User: The target is a DUF302 domain-containing protein from Alphaproteobacteria.

Target sequence: MRTLGVAFGVMLTTAVPAQADEILTRPSGRSVTETLDRLQAQATEGGFTVVARVPHAKAARGVGMDLRPTEALIFGNPKGGTPLMACDQRIGLDLPLRALAWEDAGGKVWLMMPDPGAFRSRYGLGTACDGPIQAMRASIERLMDKATEP

Starting minibinder sequence: LEEERKEIEELTEEFQEVAEEALEEAEKLKNPEIRQIYLGAVEDYLEETMNDVERNKDSESEDVLEELISDLQKAIEVMQGILQNIIDLAN

A model of the two together, with the target as the first chain:
């Protein structure tokens, strides 16, 4: 009589770090436009220069397509960016900073930015530039938190 | 609110002291490229943080002042980490 020998191999998946494209994400209780208005105000107060707003949803309507609310903010600060590029000039590919605010299918709004922590693995950096990377990450997190707080 | 403003002043002074120490230690780095990287990064982070303090320290909102306290506590930790990185690079 019966033996159900279904051995479920419990695979302990250690979370494999996805370091190359790590993304910082925050939910927002505000519209896409309002979220970026706050981020822009905080960035300006922090000494960043706004380079552009990129109205993806508006641009989509311009080519006859619907896209849920989606907008980007591009901003930078050479005082913070120059030390990073001095570590490795290729970091200039990731600068100025980019933020995306977008509304998902459920109507929830998100704010996303690339994590500067990914520069280390992306460009094969040693530890000599960890300080500048940590400073930029801390600045980004402060901006994102203030832009999305209730 | 007077208590929050007093704490903000104390944390700001502590942050500036850690930043000054980081600048002093960065000046000792032998590699001139690494020295300039860290001087630039410390100066930028100090300026950004001080802009946040100056913008918010006179708020009449307890919530704004408590957020600034939290921001300053984190900024001190970040600057201490940068200082430790500089010390490690010097050794």
């Amino acid at each position: 009589m019966r033996t159900l020998g279904v051995a479920f191999g419990v695979m302990l998946t250690t979370a494999v770090p996805a370091q190359a494209d790590e993304i910082l994400t925050r939910p927002s209780g505000r519209s896409v436009t309002e979220t970026l208005d706050r981020l822009q105000a905080q960035a300006t107060e922090g000494g960043f220069t706004v380079v552009a707003r990129v109205p993806h949803a508006k641009a989509a309507r311009g080519v006859g397509m619907d896209l849920r609310p989606t907008e980007a903010l591009i901003f930078g600060n050479p005082k913070g960016g120059t030390p990073l590029m001095a570590c490795d000039q290729r970091i200039g590919l990731d600068l100025p900073l980019r933020a995306l605010a977008w509304e998902d299918a459920g109507g929830k709004v998100w704010l996303m930015m690339p994590d500067p922590g990914a520069f280390r693995s992306r460009y094969g950096l040693g530890t000599a530039c960890d300080g500048p990377i940590q400073a930029m990450r801390a600045s980004i997190e402060r901006l994102m938190d203030k832009a999305t707080e209730p | 609110l007077e208590e929050e403003r007093k704490e903000i002043e104390e944390l700001t002074e502590e942050f500036q002291e850690v930043a000054e120490e980081a600048l002093e230690e960065a000046e000792k780095l032998k590699n001139p490229e690494i020295r300039q990287i860290y001087l630039g990064a410390v100066e930028d982070y100090l300026e950004e943080t001080m802009n946040d303090v100056e913008r918010n320290k006179d708020s009449e909102s307890e919530d704004v002042l408590e957020e600034l306290i939290s921001d300053l506590q984190k900024a001190i930790e970040v600057m201490q980490g940068i200082l430790q990185n500089i010390i490690d690079l010097a050794n």

All structures and binding changes here are computed predictions, not measurements. In the first round, what does the binder mutation A41->I do?

Model: A41->I is predicted to be strongly damaging. In the binder's second helix, A41 rests against target P132, whereas the isoleucine variant has no reliable bound structure. There is probably too little room for a larger, branched side chain. The starting design remains the template, the best design so far and the base for each new mutation.

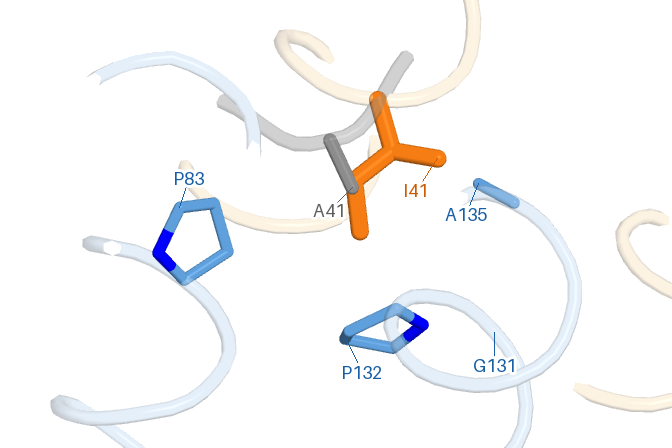
A41->I beside target P83, G131, P132 and A135, with the old side chain gray, the new one orange and target residues blue. These views use one predicted model apiece and draw its polar contacts as dashes; the text follows the consensus of the predictions, so the two can differ.

User: What about E48->I in the same helix?

Model: E48->I is predicted to be highly deleterious. Binder E48 lies against target F48 and hydrogen-bonds to target S139; with isoleucine, the binder's placement becomes uncertain. A flexible polar side chain may suit this spot better than a stiff hydrophobic one, though that does not show the hydrogen bond itself is needed.

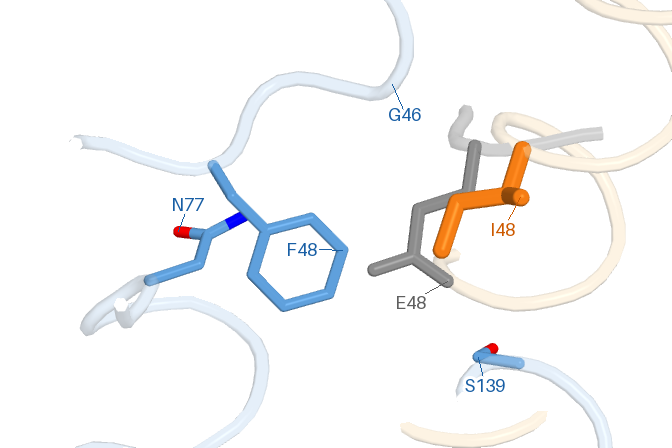
E48->I with target G46, F48, N77 and S139.

User: How does T49->Q fare next door?

Model: T49->Q is predicted to be damaging. Binder T49 hydrogen-bonds to target R142, and the variant gives no dependable complex. Glutamine can also accept a hydrogen bond, so its extra length may be the difficulty.

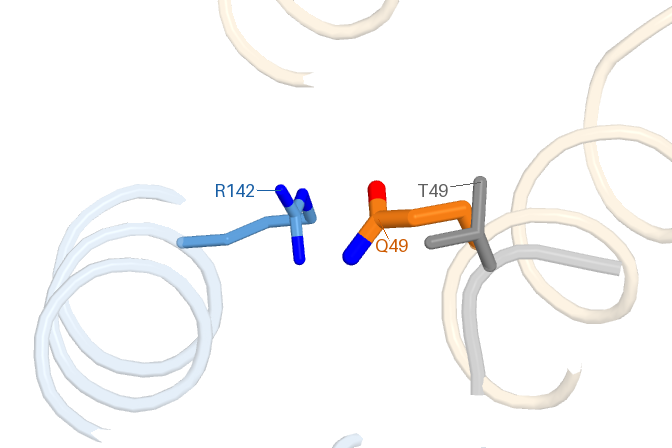
T49->Q next to target R142.

User: And Y45->F, also in the second helix?

Model: The prediction for Y45->F is deleterious. Binder Y45 covers target A135 and A138, but phenylalanine leaves the docking in doubt. Only the hydroxyl is removed, which suggests it contributes. It has no clear hydrogen-bond partner on the target, so the contacts do not explain how.

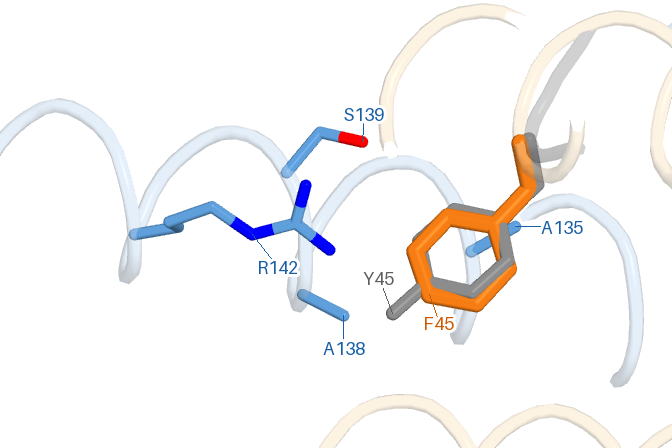
Y45->F with target A135, A138, S139 and R142.

User: What does reversing a charge with D52->K do?

Model: D52->K is predicted to be severely damaging. D52, late in the binder's second helix, forms a salt bridge with target K146, and no convincing complex emerges with lysine. The likely cause is that attraction turns to repulsion near the positive target residues K146 and R142.

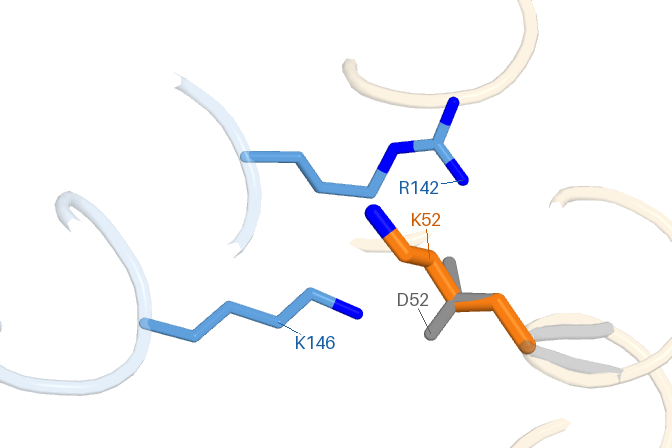
D52->K laid onto the template's pose, near target R142 and K146.

User: What happens with V78->F in the binder's third helix?

Model: A strongly deleterious effect is predicted for V78->F. Binder V78 sits against target A138, while the variant cannot be placed with confidence. Both side chains are hydrophobic, so the ring is probably too bulky for the gap between the helices.

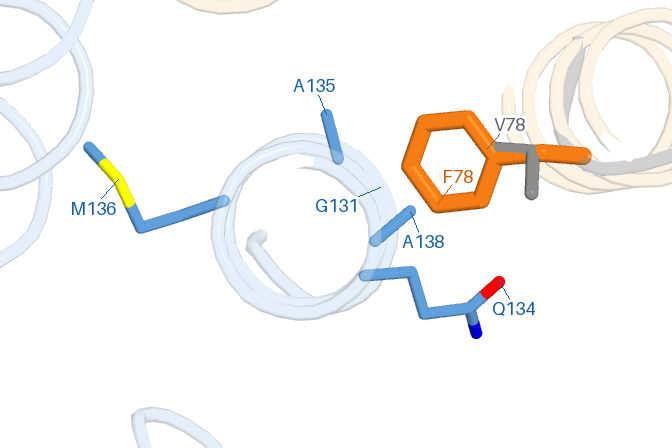
V78->F overlaid on the template's pose, with target Q134, A135 and A138.

User: Back at binder position 45, how does Y45->I do?

Model: Y45->I is predicted to be very damaging, more so than phenylalanine. Tyrosine's contacts with target A135 and A138 give way to an unsettled binding mode. A flat ring plausibly covers these small alanines better than a short, branched side chain, and isoleucine gives up both ring and hydroxyl.

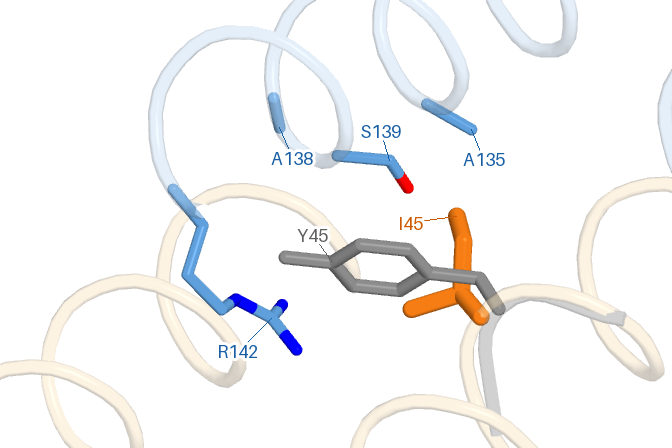
Y45->I superimposed on the template's pose, beside target A135, A138, S139 and R142.

User: What does an acidic residue do in T49->E?

Model: T49->E is predicted to be deleterious. Glutamate could in principle replace threonine's hydrogen bond to target R142 with a salt bridge, yet no trustworthy complex results. Taken with glutamine, this suggests that a short side chain matters more here than a complementary charge.

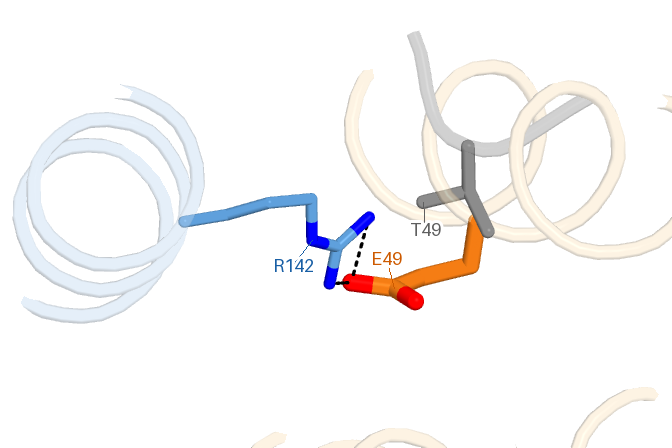
T49->E beside target R142.

User: How about I37->W, early in the second helix?

Model: The prediction marks I37->W as highly damaging. Binder I37 nestles among target P83, A86, C87 and P132, whereas the tryptophan variant finds no clear fit. This largely nonpolar patch seems suited to a medium aliphatic group and too tight for an indole ring.

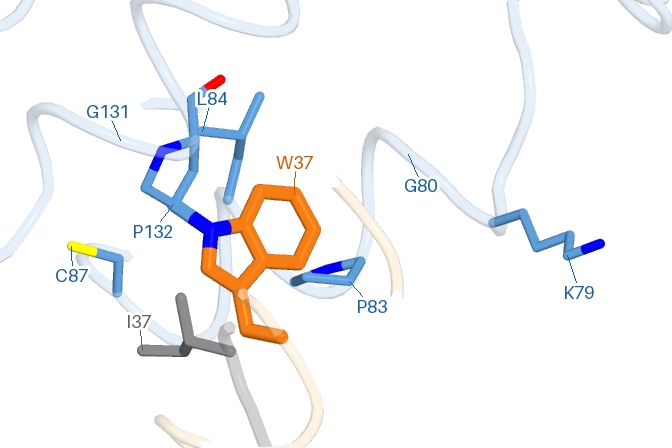
I37->W among target P83, L84, C87 and P132.

User: And Y38->W at the neighboring position?

Model: Y38->W is predicted to be strongly deleterious. Binder Y38 hydrogen-bonds to the target backbone at A128 and G131 and leans on G131 and P132. With tryptophan, the bound arrangement is unreliable. Its ring NH presumably cannot reach the backbone the way tyrosine's hydroxyl does.

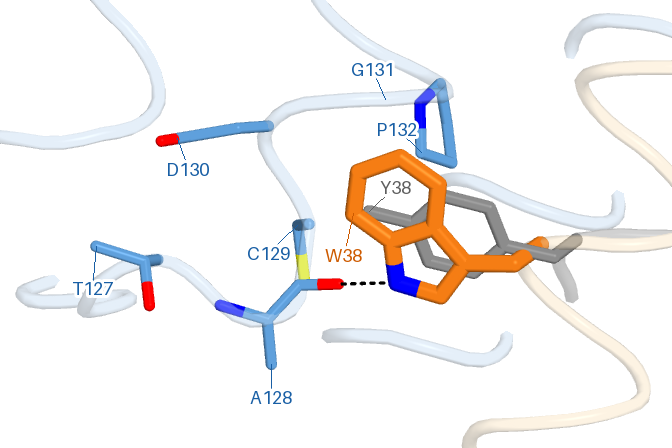
Y38->W alongside the target stretch from T127 to P132.

User: What comes of N85->Q in the third helix?

Model: N85->Q is predicted to be neutral. Binder N85 only grazes target D130 and G131, while the longer glutamine rests on D130 and hydrogen-bonds to the G131 backbone. Binder D71 also gains contact with target R142. These additions bring no clear predicted benefit, perhaps because holding a flexible side chain still has a cost. The template keeps N85.

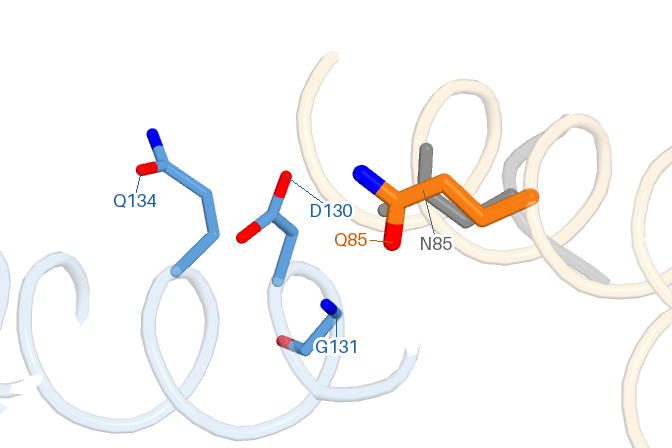
N85->Q with target D130, G131 and Q134.

User: What does Y38->M do?

Model: Y38->M is predicted to be severely damaging, and the starting design stays as the template. The variant has no well-defined position on the target. Methionine offers nonpolar surface but cannot reproduce tyrosine's hydrogen bonds to target A128 and G131, which suggests that packing alone is insufficient here.

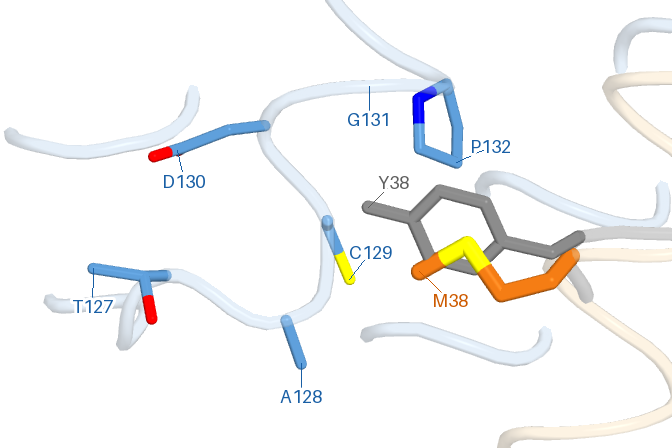
Y38->M near target A128, G131 and P132.

User: And Y38->Q?

Model: Y38->Q is predicted to be advantageous, and this variant becomes the template. Binder Q38 keeps a hydrogen bond to the target backbone at A128, while giving up tyrosine's contacts with G131 and P132. The position seems to need a well-placed polar group more than a ring, and a slim, flexible amide may supply it with less crowding.

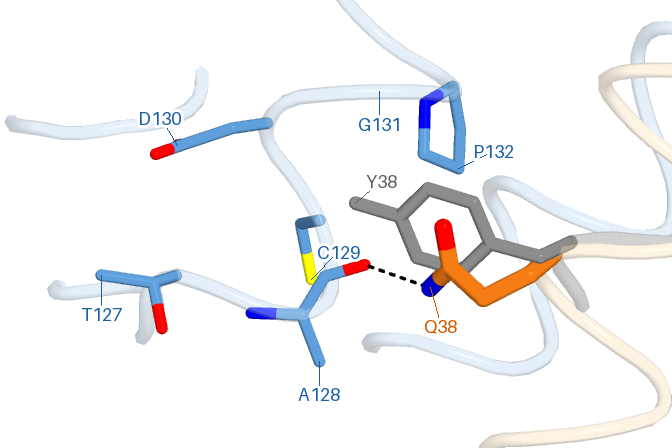
Y38->Q near target A128, G131 and P132.

User: On that template, what is the effect of Q38->A?

Model: Q38->A is predicted to be highly deleterious, so Q38 stays. Alanine's methyl group cannot make the hydrogen bond to target A128, and the docking becomes doubtful. This supports the inference that the side chain must reach the target backbone with a polar tip.

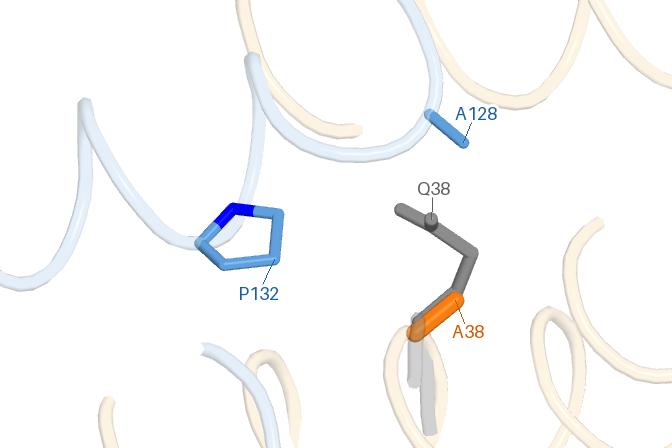
Q38->A laid onto the template's pose, with target A128 and P132.

User: How does D52->E compare with the template?

Model: D52->E is predicted to be tolerated, with no real change, and is not carried forward. Binder D52 pairs with target K146, while glutamate forms salt bridges with both R142 and K146. Given the lysine result, negative charge appears to matter more than length or an additional partner.

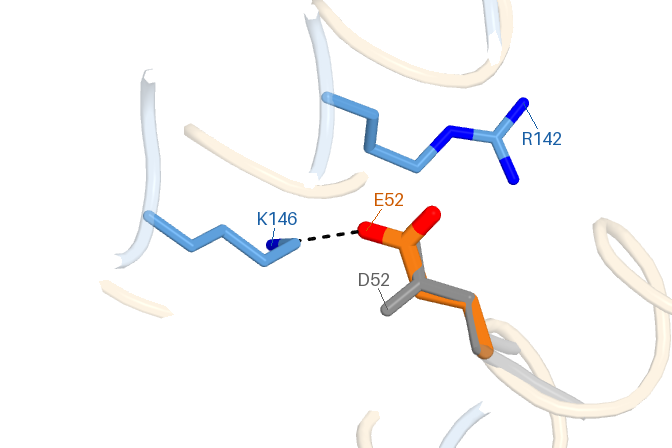
D52->E with target R142 and K146.

User: What about D44->F, in the middle of the second helix?

Model: D44->F is predicted to be strongly beneficial, and it joins Q38 in the template. Binder D44 hydrogen-bonds to target N77 and touches K79 and G80. Phenylalanine loses that bond but stays against those residues and also reaches target F48, A135, M136 and S139. The ring probably fills a partly hydrophobic pocket that aspartate leaves open, while avoiding the cost of burying a charge.

Elsewhere, binder E47 settles against target K79, binder N51 gains a hydrogen bond to the backbone of target G46, and binder E48 loses its bond to target S139. These shifts may also affect the outcome.

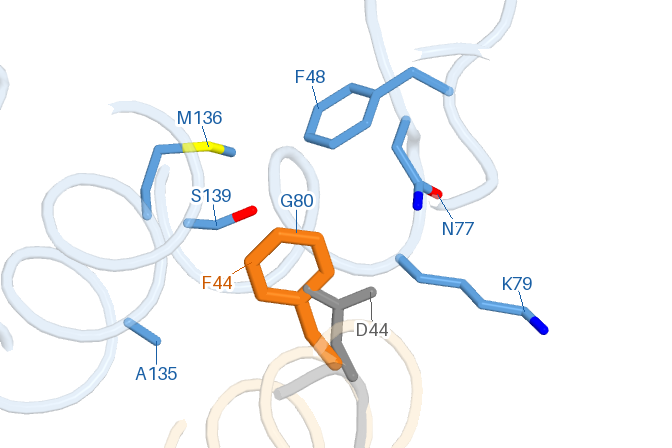
D44->F among target F48, N77, K79, G80, A135, M136 and S139.

User: What does a round with N85->S show?

Model: The predicted effect of N85->S is neutral, so the template is unchanged. Like asparagine, serine only brushes target D130 and G131, and it adds a faint touch on Q134. Binder I82 gains contact with target Q134, and binder L89 with target T127. With glutamine also tolerated, position 85 looks peripheral.

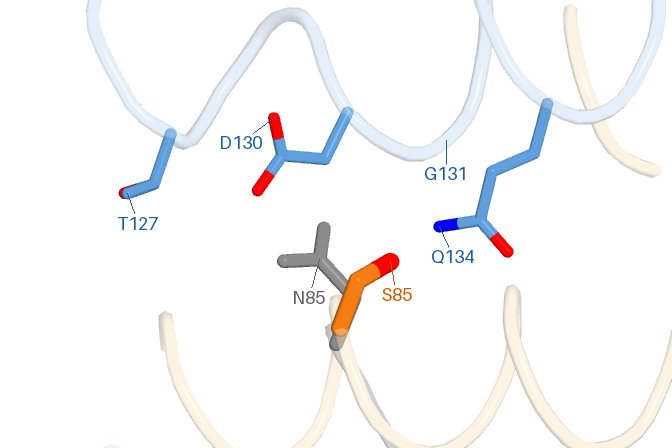
N85->S with target T127, D130, G131 and Q134.

User: Which design is best overall?

Model: It is the template carrying Y38->Q and D44->F. Its interface is modelled with confidence, and the pair of mutations is predicted to be highly advantageous relative to the start.

Final sequence: LEEERKEIEELTEEFQEVAEEALEEAEKLKNPEIRQIQLGAVEFYLEETMNDVERNKDSESEDVLEELISDLQKAIEVMQGILQNIIDLAN

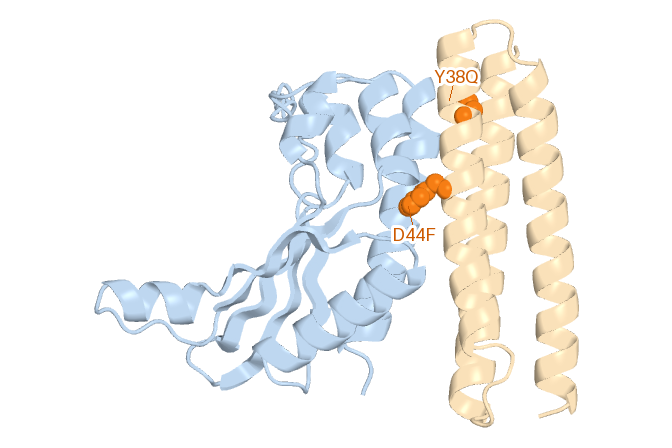
The final complex, with the target pale blue, the binder pale orange and the side chains from Y38->Q and D44->F as orange spheres.

User: What does this target want from a binder?

Model: The predictions favor a closely fitted nonpolar center on the binder's second helix. Phenylalanine at 44 sits by target F48 and M136, isoleucine at 37 meets target A86, C87 and P132, a small alanine at 41 faces target P132, and tyrosine at 45 covers target A135 and A138. From the third helix, a compact valine at 78 meets target A138. Binder I82 and L89 add packing, though neither is varied here.

Around that center, the predictions favor polar groups with suitable reach: glutamine at 38 for the backbone of target A128, threonine at 49 for target R142, and either acidic residue at 52 for target K146. Glutamate is preferred to isoleucine at binder position 48 in the starting design, although its hydrogen bond is absent from the final one. Position 85 accepts asparagine, glutamine or serine.

They argue against added bulk at binder positions 37, 41 and 78, longer side chains at 49, positive charge at 52, phenylalanine or isoleucine at 45, and tryptophan, methionine or alanine at 38. Extra contacts alone, as at 52 and 85, do not ensure better predicted binding.